The target is the ATPase component of an ABC-type multidrug transport system from Streptococcus, or possibly one domain of it.

Target sequence: MFIKVNNLGYSYNGKSILSNITFGIDRGEVVAIVGKNGSGKTTLFNCLQGIYTDYSGESIVLNSNSKDRASDLLKKIGVQFQTNKFFNKIKICELFEFIGALYNISLSKKEICELLEKVSLKEAYDSYISDLSGGQQQRIALALSMINDPEIIFFDEPTLGLDIQTRKELWNIIKGYKKNGKTILLTTHYINEIIDVCDRLIIIYQGKIAYDDSVENAFNSLPYSHKIVFDYSLAGIDKDYLQSNISKYFSENEFRFMDEELLIFFNDYEKTLTTLSRLCDKEKIELRGVSISEMDLEDMFLIITGGNIHA

Starting binder: MEEKKIEFLVKLVEEMKEQGIPFSDPIFIRFFLLISSKELREKIKKKFKEKFPEDFEEFEKIFKLFKR

A model of the two together, with the target as the first chain:
Amino acid sequence: MFIKVNNLGYSYNGKSILSNITFGIDRGEVVAIVGKNGSGKTTLFNCLQGIYTDYSGESIVLNSNSKDRASDLLKKIGVQFQTNKFFNKIKICELFEFIGALYNISLSKKEICELLEKVSLKEAYDSYISDLSGGQQQRIALALSMINDPEIIFFDEPTLGLDIQTRKELWNIIKGYKKNGKTILLTTHYINEIIDVCDRLIIIYQGKIAYDDSVENAFNSLPYSHKIVFDYSLAGIDKDYLQSNISKYFSENEFRFMDEELLIFFNDYEKTLTTLSRLCDKEKIELRGVSISEMDLEDMFLIITGGNIHA
Amino acid sequence: MEEKKIEFLVKLVEEMKEQGIPFSDPIFIRFFLLISSKELREKIKKKFKEKFPEDFEEFEKIFKLFKR
Repeated sequence: MFIKVNNLGYSYNGKSILSNITFGIDRGEVVAIVGKNGSGKTTLFNCLQGIYTDYSGESIVLNSNSKDRASDLLKKIGVQFQTNKFFNKIKICELFEFIGALYNISLSKKEICELLEKVSLKEAYDSYISDLSGGQQQRIALALSMINDPEIIFFDEPTLGLDIQTRKELWNIIKGYKKNGKTILLTTHYINEIIDVCDRLIIIYQGKIAYDDSVENAFNSLPYSHKIVFDYSLAGIDKDYLQSNISKYFSENEFRFMDEELLIFFNDYEKTLTTLSRLCDKEKIELRGVSISEMDLEDMFLIITGGNIHA
Repeated sequence: MEEKKIEFLVKLVEEMKEQGIPFSDPIFIRFFLLISSKELREKIKKKFKEKFPEDFEEFEKIFKLFKR
């Protein structure tokens, strides 16, 4: 087992951030760690990496206790460096040389160009980070994570804030690492990226493990794949009127009212659109402010937590 | 190799001070933890005392992170 976590807890200023975290990760697994902002994902990563050591319980990474902060362990771990935070005044080639030096690796120009070519940025060798787009900066961050040829790689929201095409390009690079047998822990908010790349899904909710299973089981066990979002306040429809009539057409587990929106969960476009059309015709409802999308991670959290958050 | 590590850390600290980033930032801690040589740590300590005298007491907290 490459990672073994037993009853891990972490508090900051008397406030519990993580409690009773228990899981294990095997060699070659690609694991998505998912949860809302503030659920403890980054705190967990910092505990595993030995950045935070004042945790309770046990964290063993590559047969080393994370609290020991062994230099040999840290040299076997790949991390995503925040290039736009620390490195604006450095050429990319110099940045690779400096990071390599931290790992006691003397990178040649050829080796740096090879790393850059794997992320399609060979031409950036003499560029500054500030000369690059946000997507290009993230590709540099991925290349930097591979300088030490790590056994375990941590990616914390590697595609956050990027357009859909740029995200696809970055995820294709991460797939390459998976194909090379790397063990990867990552966080993301994008369901399709999890389905496409990850083997396993772990959900953290309020500092605890809420779910831990294969990606296949997680998404095969979800009752729905899509949603209709109807902004009934924009359409000028009274909530009570809509609520009284929608249950005539949809089962109670197929819809939810959220603030000023109605969500209808479904799998079958033809069946659901036919039912929705019948509802609109019979109840004289105009469809304005309607969108259809795949379920997102917030929808999955809603379903998995069941709305029963009374503990 | 050592000179590059020292140069990198000096440049990093200058950037962090300009942006108001604390030395407790996890990325800075990680870079410093990768430096395991006792001889190199003493050279870095001397260089920081010379370059950043006002911040030296805060830097000494970081030297406590090493197990030896």

All structures and binding outcomes here are computer predictions, not measurements.

The first trial combined I29Y and L65W. The binder's Ile29 had rested against the target's Ile51, and Leu65 against the target's Arg69. The pair was predicted to underperform the parent sequence. Trp65 hydrogen-bonded with both target residues, but Tyr29 only grazed Ile51 and the binder's Pro26 lost its contacts. The larger rings may have unsettled this patch, though neither can be blamed alone.

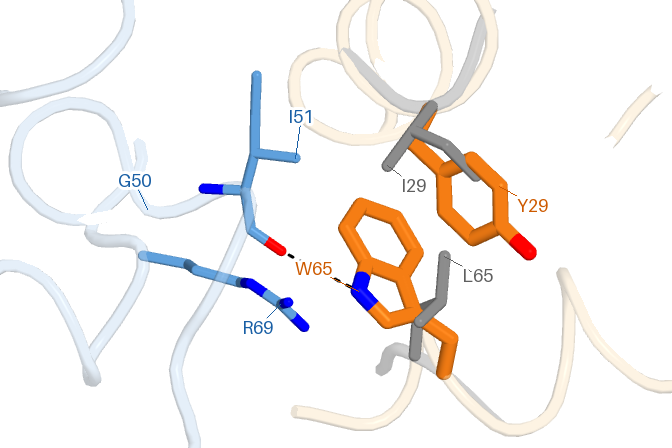
L65W and I29Y near the target's Gly50, Ile51 and Arg69, with the old binder overlaid on the new pose, old side chains gray, new ones orange and target residues blue. The close-ups each come from a single predicted structure, whose polar contacts are dashed; a bond that most other predictions lack is treated as absent in the text.

Next came M1L, where the binder's methionine lay across the target's Ala101, Asn104, Ile105 and Ser106. With leucine, the binder was expected to bind about as well as before. Leu1 kept all but the Ile105 contact, suggesting that this end tolerates a shorter hydrophobic side chain. The parent sequence stayed.

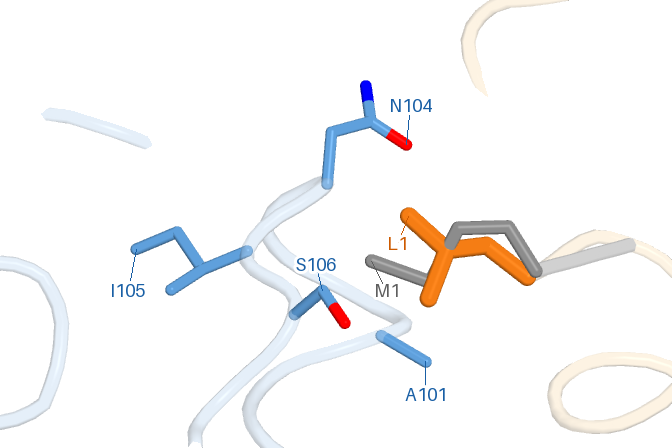
M1L beside the target's Ala101, Asn104, Ile105 and Ser106.

Trial 3 paired I29Y with R30V. Like Ile29, the binder's Arg30 touched the target's Ile51, but it also reached Val79 and hydrogen-bonded to Tyr103 and the backbone of Leu74 and Ile77. The outcome was a large loss of predicted binding. Both new residues contacted only Ile51. Valine has neither arginine's reach nor its hydrogen-bonding groups, a plausible cause, although Tyr29 may have contributed.

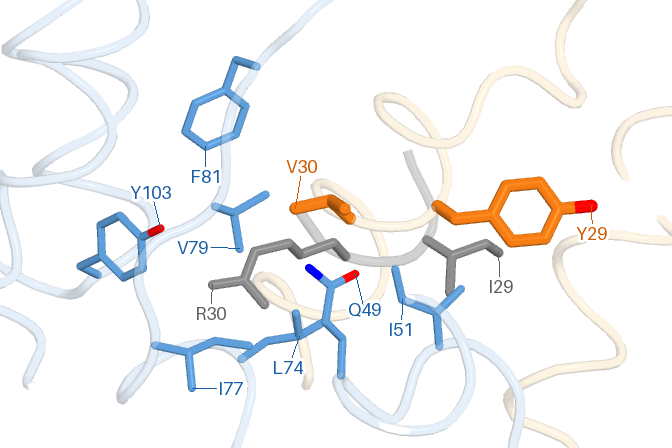
R30V and I29Y with target residues including Ile51, Leu74, Ile77, Val79 and Tyr103.

Trial 4 made E18Q and F31L. The binder's Glu18 had formed a salt bridge with the target's Lys89, while Phe31 sat among the target's Phe81, Phe87, Ile99 and Leu102. In the prediction, this variant matched the parent sequence, and it was not kept. Gln18 hardly reached Lys89, and Leu31 retained only Phe81 and Leu102. The contacts don't explain why these losses were tolerated.

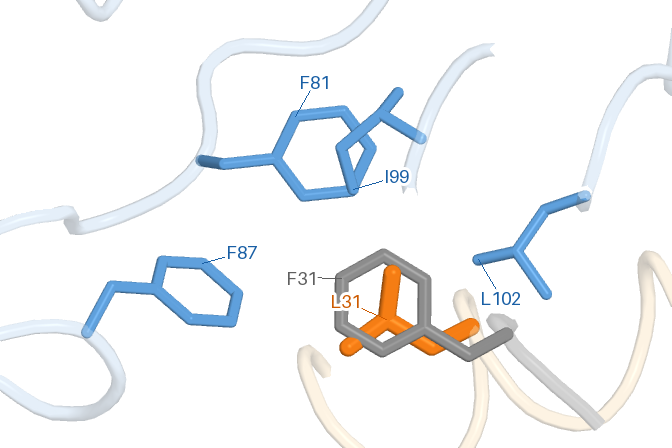
F31L among the target's Phe81, Phe87, Ile99 and Leu102.

I27L and R30K followed, changing the binder's Ile27, which leaned on the target's Phe86, and its hydrogen-bonding Arg30. Given both mutations, the binder was predicted to bind less well. Leu27 still met Phe86. Lys30 touched the target's Ile51, Leu74 and Val79, but traded arginine's hydrogen bonds for one to the Gln80 backbone. Keeping the charge may not be enough here, though Leu27 could share the blame.

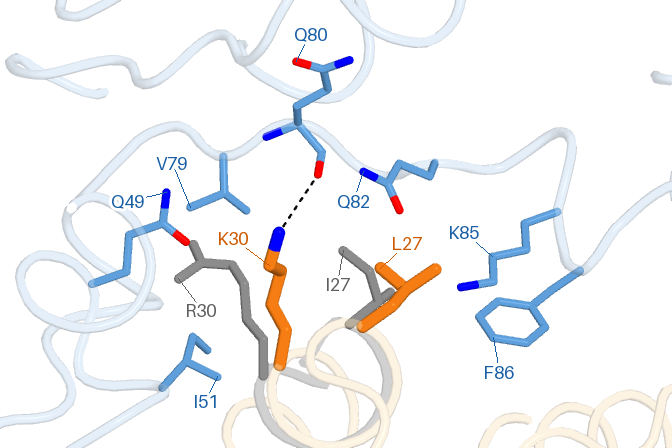
R30K and I27L with target residues including Ile51, Val79, Gln80 and Phe86.

Trial 6 introduced M16L, at another binder position touching the target's Phe86. The result was a drop in predicted binding. Leu16 still reached the ring, but the binder's nearby Leu12 no longer did. Flexible, unbranched methionine may fit this shared surface more easily.

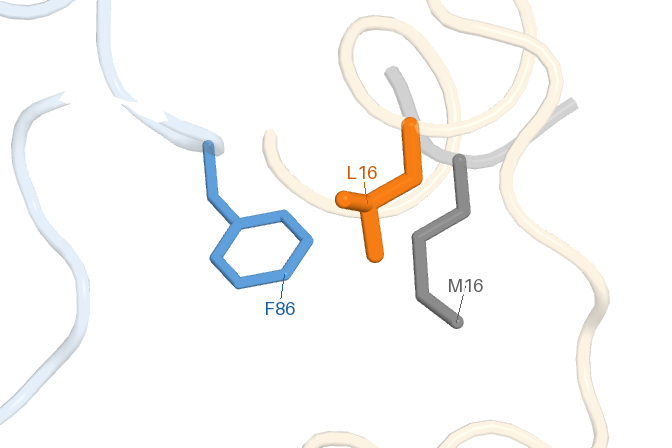
M16L beside the target's Phe86.

Trial 7 tested I27W, where the binder's isoleucine had touched only the target's Phe86. This variant was predicted to outperform the parent sequence, and it became the new parent. Trp27 kept Phe86, spread across the target's Val79, Gln80, Phe81 and Gln82, and hydrogen-bonded to Gln82. Tryptophan offers a broad nonpolar face and a ring NH, which probably suits this mix of aromatic and polar groups.

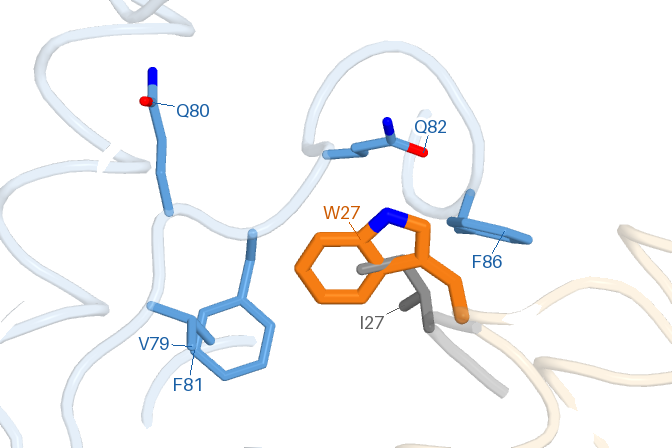
I27W with the target's Val79, Gln80, Phe81, Gln82 and Phe86.

F8Y then added a hydroxyl to a binder ring nestled among the target's Phe87, Phe98, Ile99 and Leu102. With tyrosine there, the binder was expected to bind worse. Tyr8 held on to Phe98 but otherwise met the target's Ile90 and Glu94 instead. A hydroxyl is costly to bury without a partner, which may have driven the ring from its hydrophobic site.

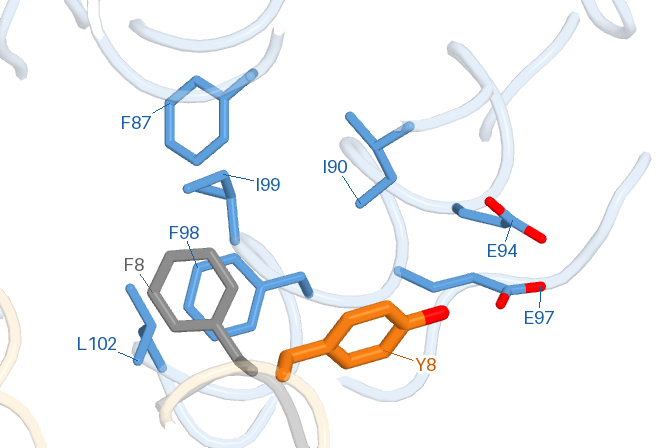
F8Y among the target's Phe87, Ile90, Glu94, Phe98, Ile99 and Leu102.

Trial 9 combined F48L and F66L, in the binder's third and fourth helices. Neither phenylalanine had made lasting contact with the target. The outcome was a gain in predicted binding, and both mutations joined Trp27 in the parent sequence. Leu48 stayed off the interface and Leu66 just brushed the target's Arg69, while the binder's Lys5 regained a contact with the target's Leu102. These small shifts hardly explain the gain. The binder's own packing may have changed, and neither mutation can be credited alone.

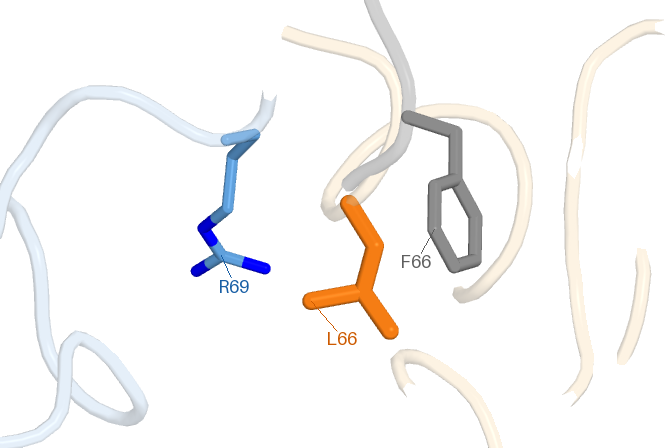
F66L near the target's Arg69, with the old binder overlaid on the new pose.

Trial 10 tried F31L by itself. In this parent, the binder's Phe31 touched the target's Phe81, Phe87 and Leu102. The variant was predicted to fall far short of the parent sequence. Leu31 contacted Ile99 and Leu102, losing both aromatic partners. The same mutation had been tolerated alongside E18Q in the earlier parent, where leucine still reached Phe81, so its cost seems to depend on the surrounding sequence.

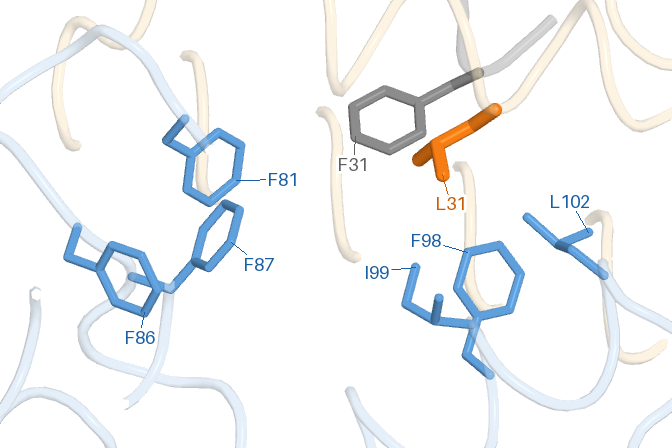
F31L with target residues including Phe81, Phe87, Ile99 and Leu102.

F8Y returned in trial 11, now that the binder's Phe8 lay against the target's Phe87, Phe98 and Leu102. Given this mutation, the binder was predicted to bind much worse. Tyr8 kept only Phe98, and the binder's Met1 and Lys4 also shed contacts. Again, the hydroxyl seemed a poor match for the nonpolar site.

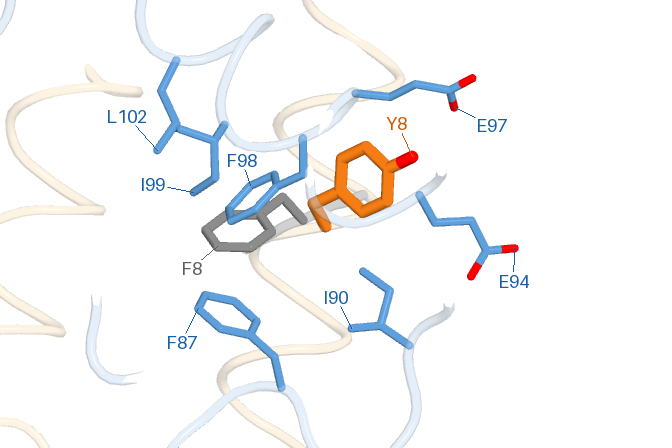
F8Y with target residues including Phe87, Phe98 and Leu102.

Trial 12 made M16I, revisiting the binder methionine on the target's Phe86. The outcome was weaker predicted binding. Ile16 still touched Phe86, so the local contacts offer little explanation. With leucine and isoleucine both falling short, branching may be unwelcome here.

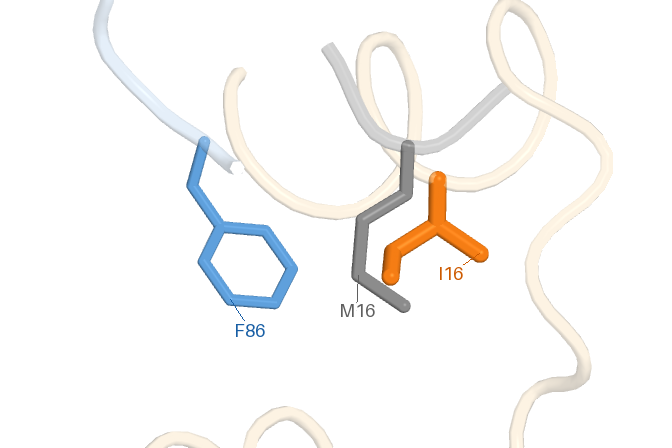
M16I beside the target's Phe86.

Trial 13 joined M1L and F8Y. The binder's Met1 had covered the target's Ala101 and Asn104 through Ser106, while Phe8 met the target's Phe87, Phe98 and Leu102. The combination was predicted to underperform the parent sequence by a wide margin. Leu1 retained only Asn104, and Tyr8 only Phe98. F8Y was the likelier cause, since it had caused a large predicted loss alone, whereas M1L had been neutral in the starting binder.

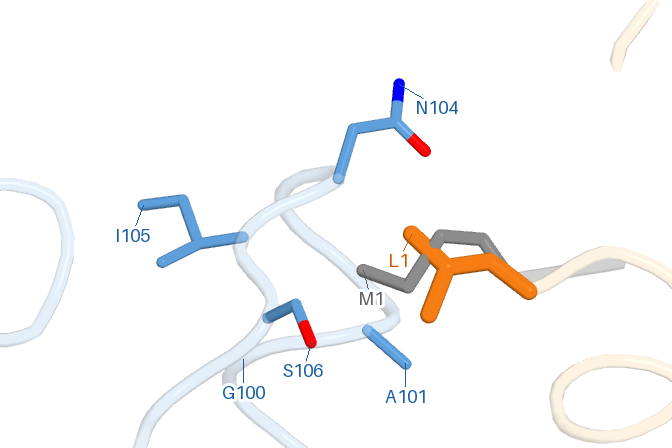
M1L near the target's Gly100, Ala101, Asn104, Ile105 and Ser106.

Trial 14 tested K5R. The binder's Lys5 lay along the target's Ala101 and Leu102 and hydrogen-bonded to Asn104, close to the like-charged Lys75. With arginine, the binder was expected to bind far more weakly. Arg5 lost the packing and the hydrogen bond but stayed near Lys75. Its bulkier tip may not fit where lysine did, leaving repulsion with little to offset it.

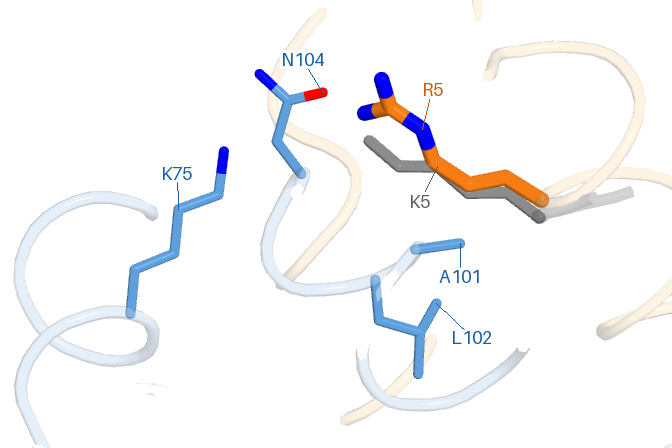
K5R with the target's Lys75, Ala101, Leu102 and Asn104.

Trial 15 paired I29M with S36D. The binder's Ile29 touched the target's Ile51, while Ser36, in a loop, had no regular partner. The result was no real change in predicted binding, and the parent sequence stayed. Met29 kept the Ile51 contact and Asp36 formed a salt bridge with the target's Lys75, but the binder's Ile35 lost touch with the target's Leu102. These effects may have cancelled, or the salt bridge may have been worth little in competition with water.

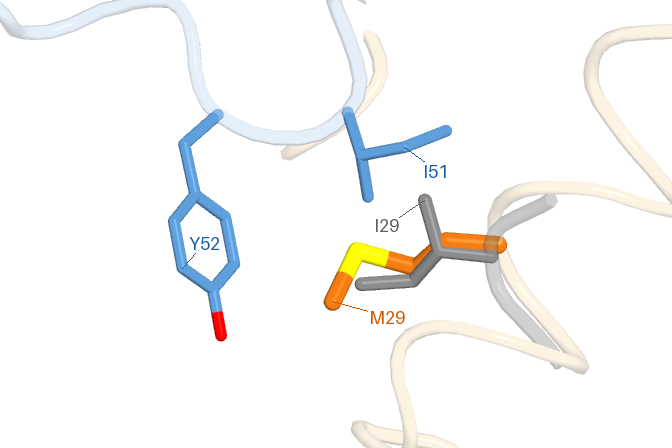
I29M beside the target's Ile51 and Tyr52.

The best design came from trial 9 and carried I27W, F48L and F66L. It was predicted to bind far better than the starting binder, with a confidently modelled interface.

Final binder: MEEKKIEFLVKLVEEMKEQGIPFSDPWFIRFFLLISSKELREKIKKKLKEKFPEDFEEFEKIFKLLKR

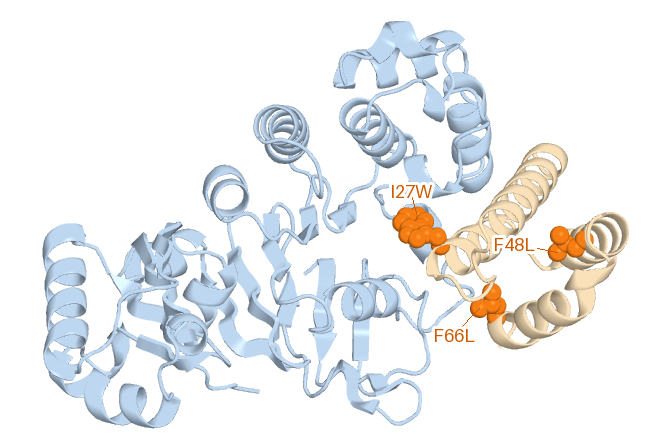
The final complex, with the target pale blue, the binder pale orange and side chains that differ from the start shown as orange spheres.

For this target, the predictions favor a binder whose first two helices cover the hydrophobic surface formed by the target's Phe81, Phe86, Phe87, Phe98 and Leu102. Binder position 27 does best with tryptophan, which spans the target's Val79 to Gln82 and adds a hydrogen bond. Position 8 prefers phenylalanine, as does position 31 in the improved binder, and position 16 prefers methionine against the target's Phe86. Among the polar residues, the predictions favor lysine at binder position 5 and probably arginine at 30, though the latter was never changed alone. Leucines at 48 and 66 helped as a pair, for unclear reasons.

The predictions argue against a hydroxyl at binder position 8, branched side chains at 16 and arginine at 5, and less certainly against tyrosine at 29. Variants that removed or added a salt bridge scarcely differed from their parents, so close hydrophobic fit looks like the better place to start.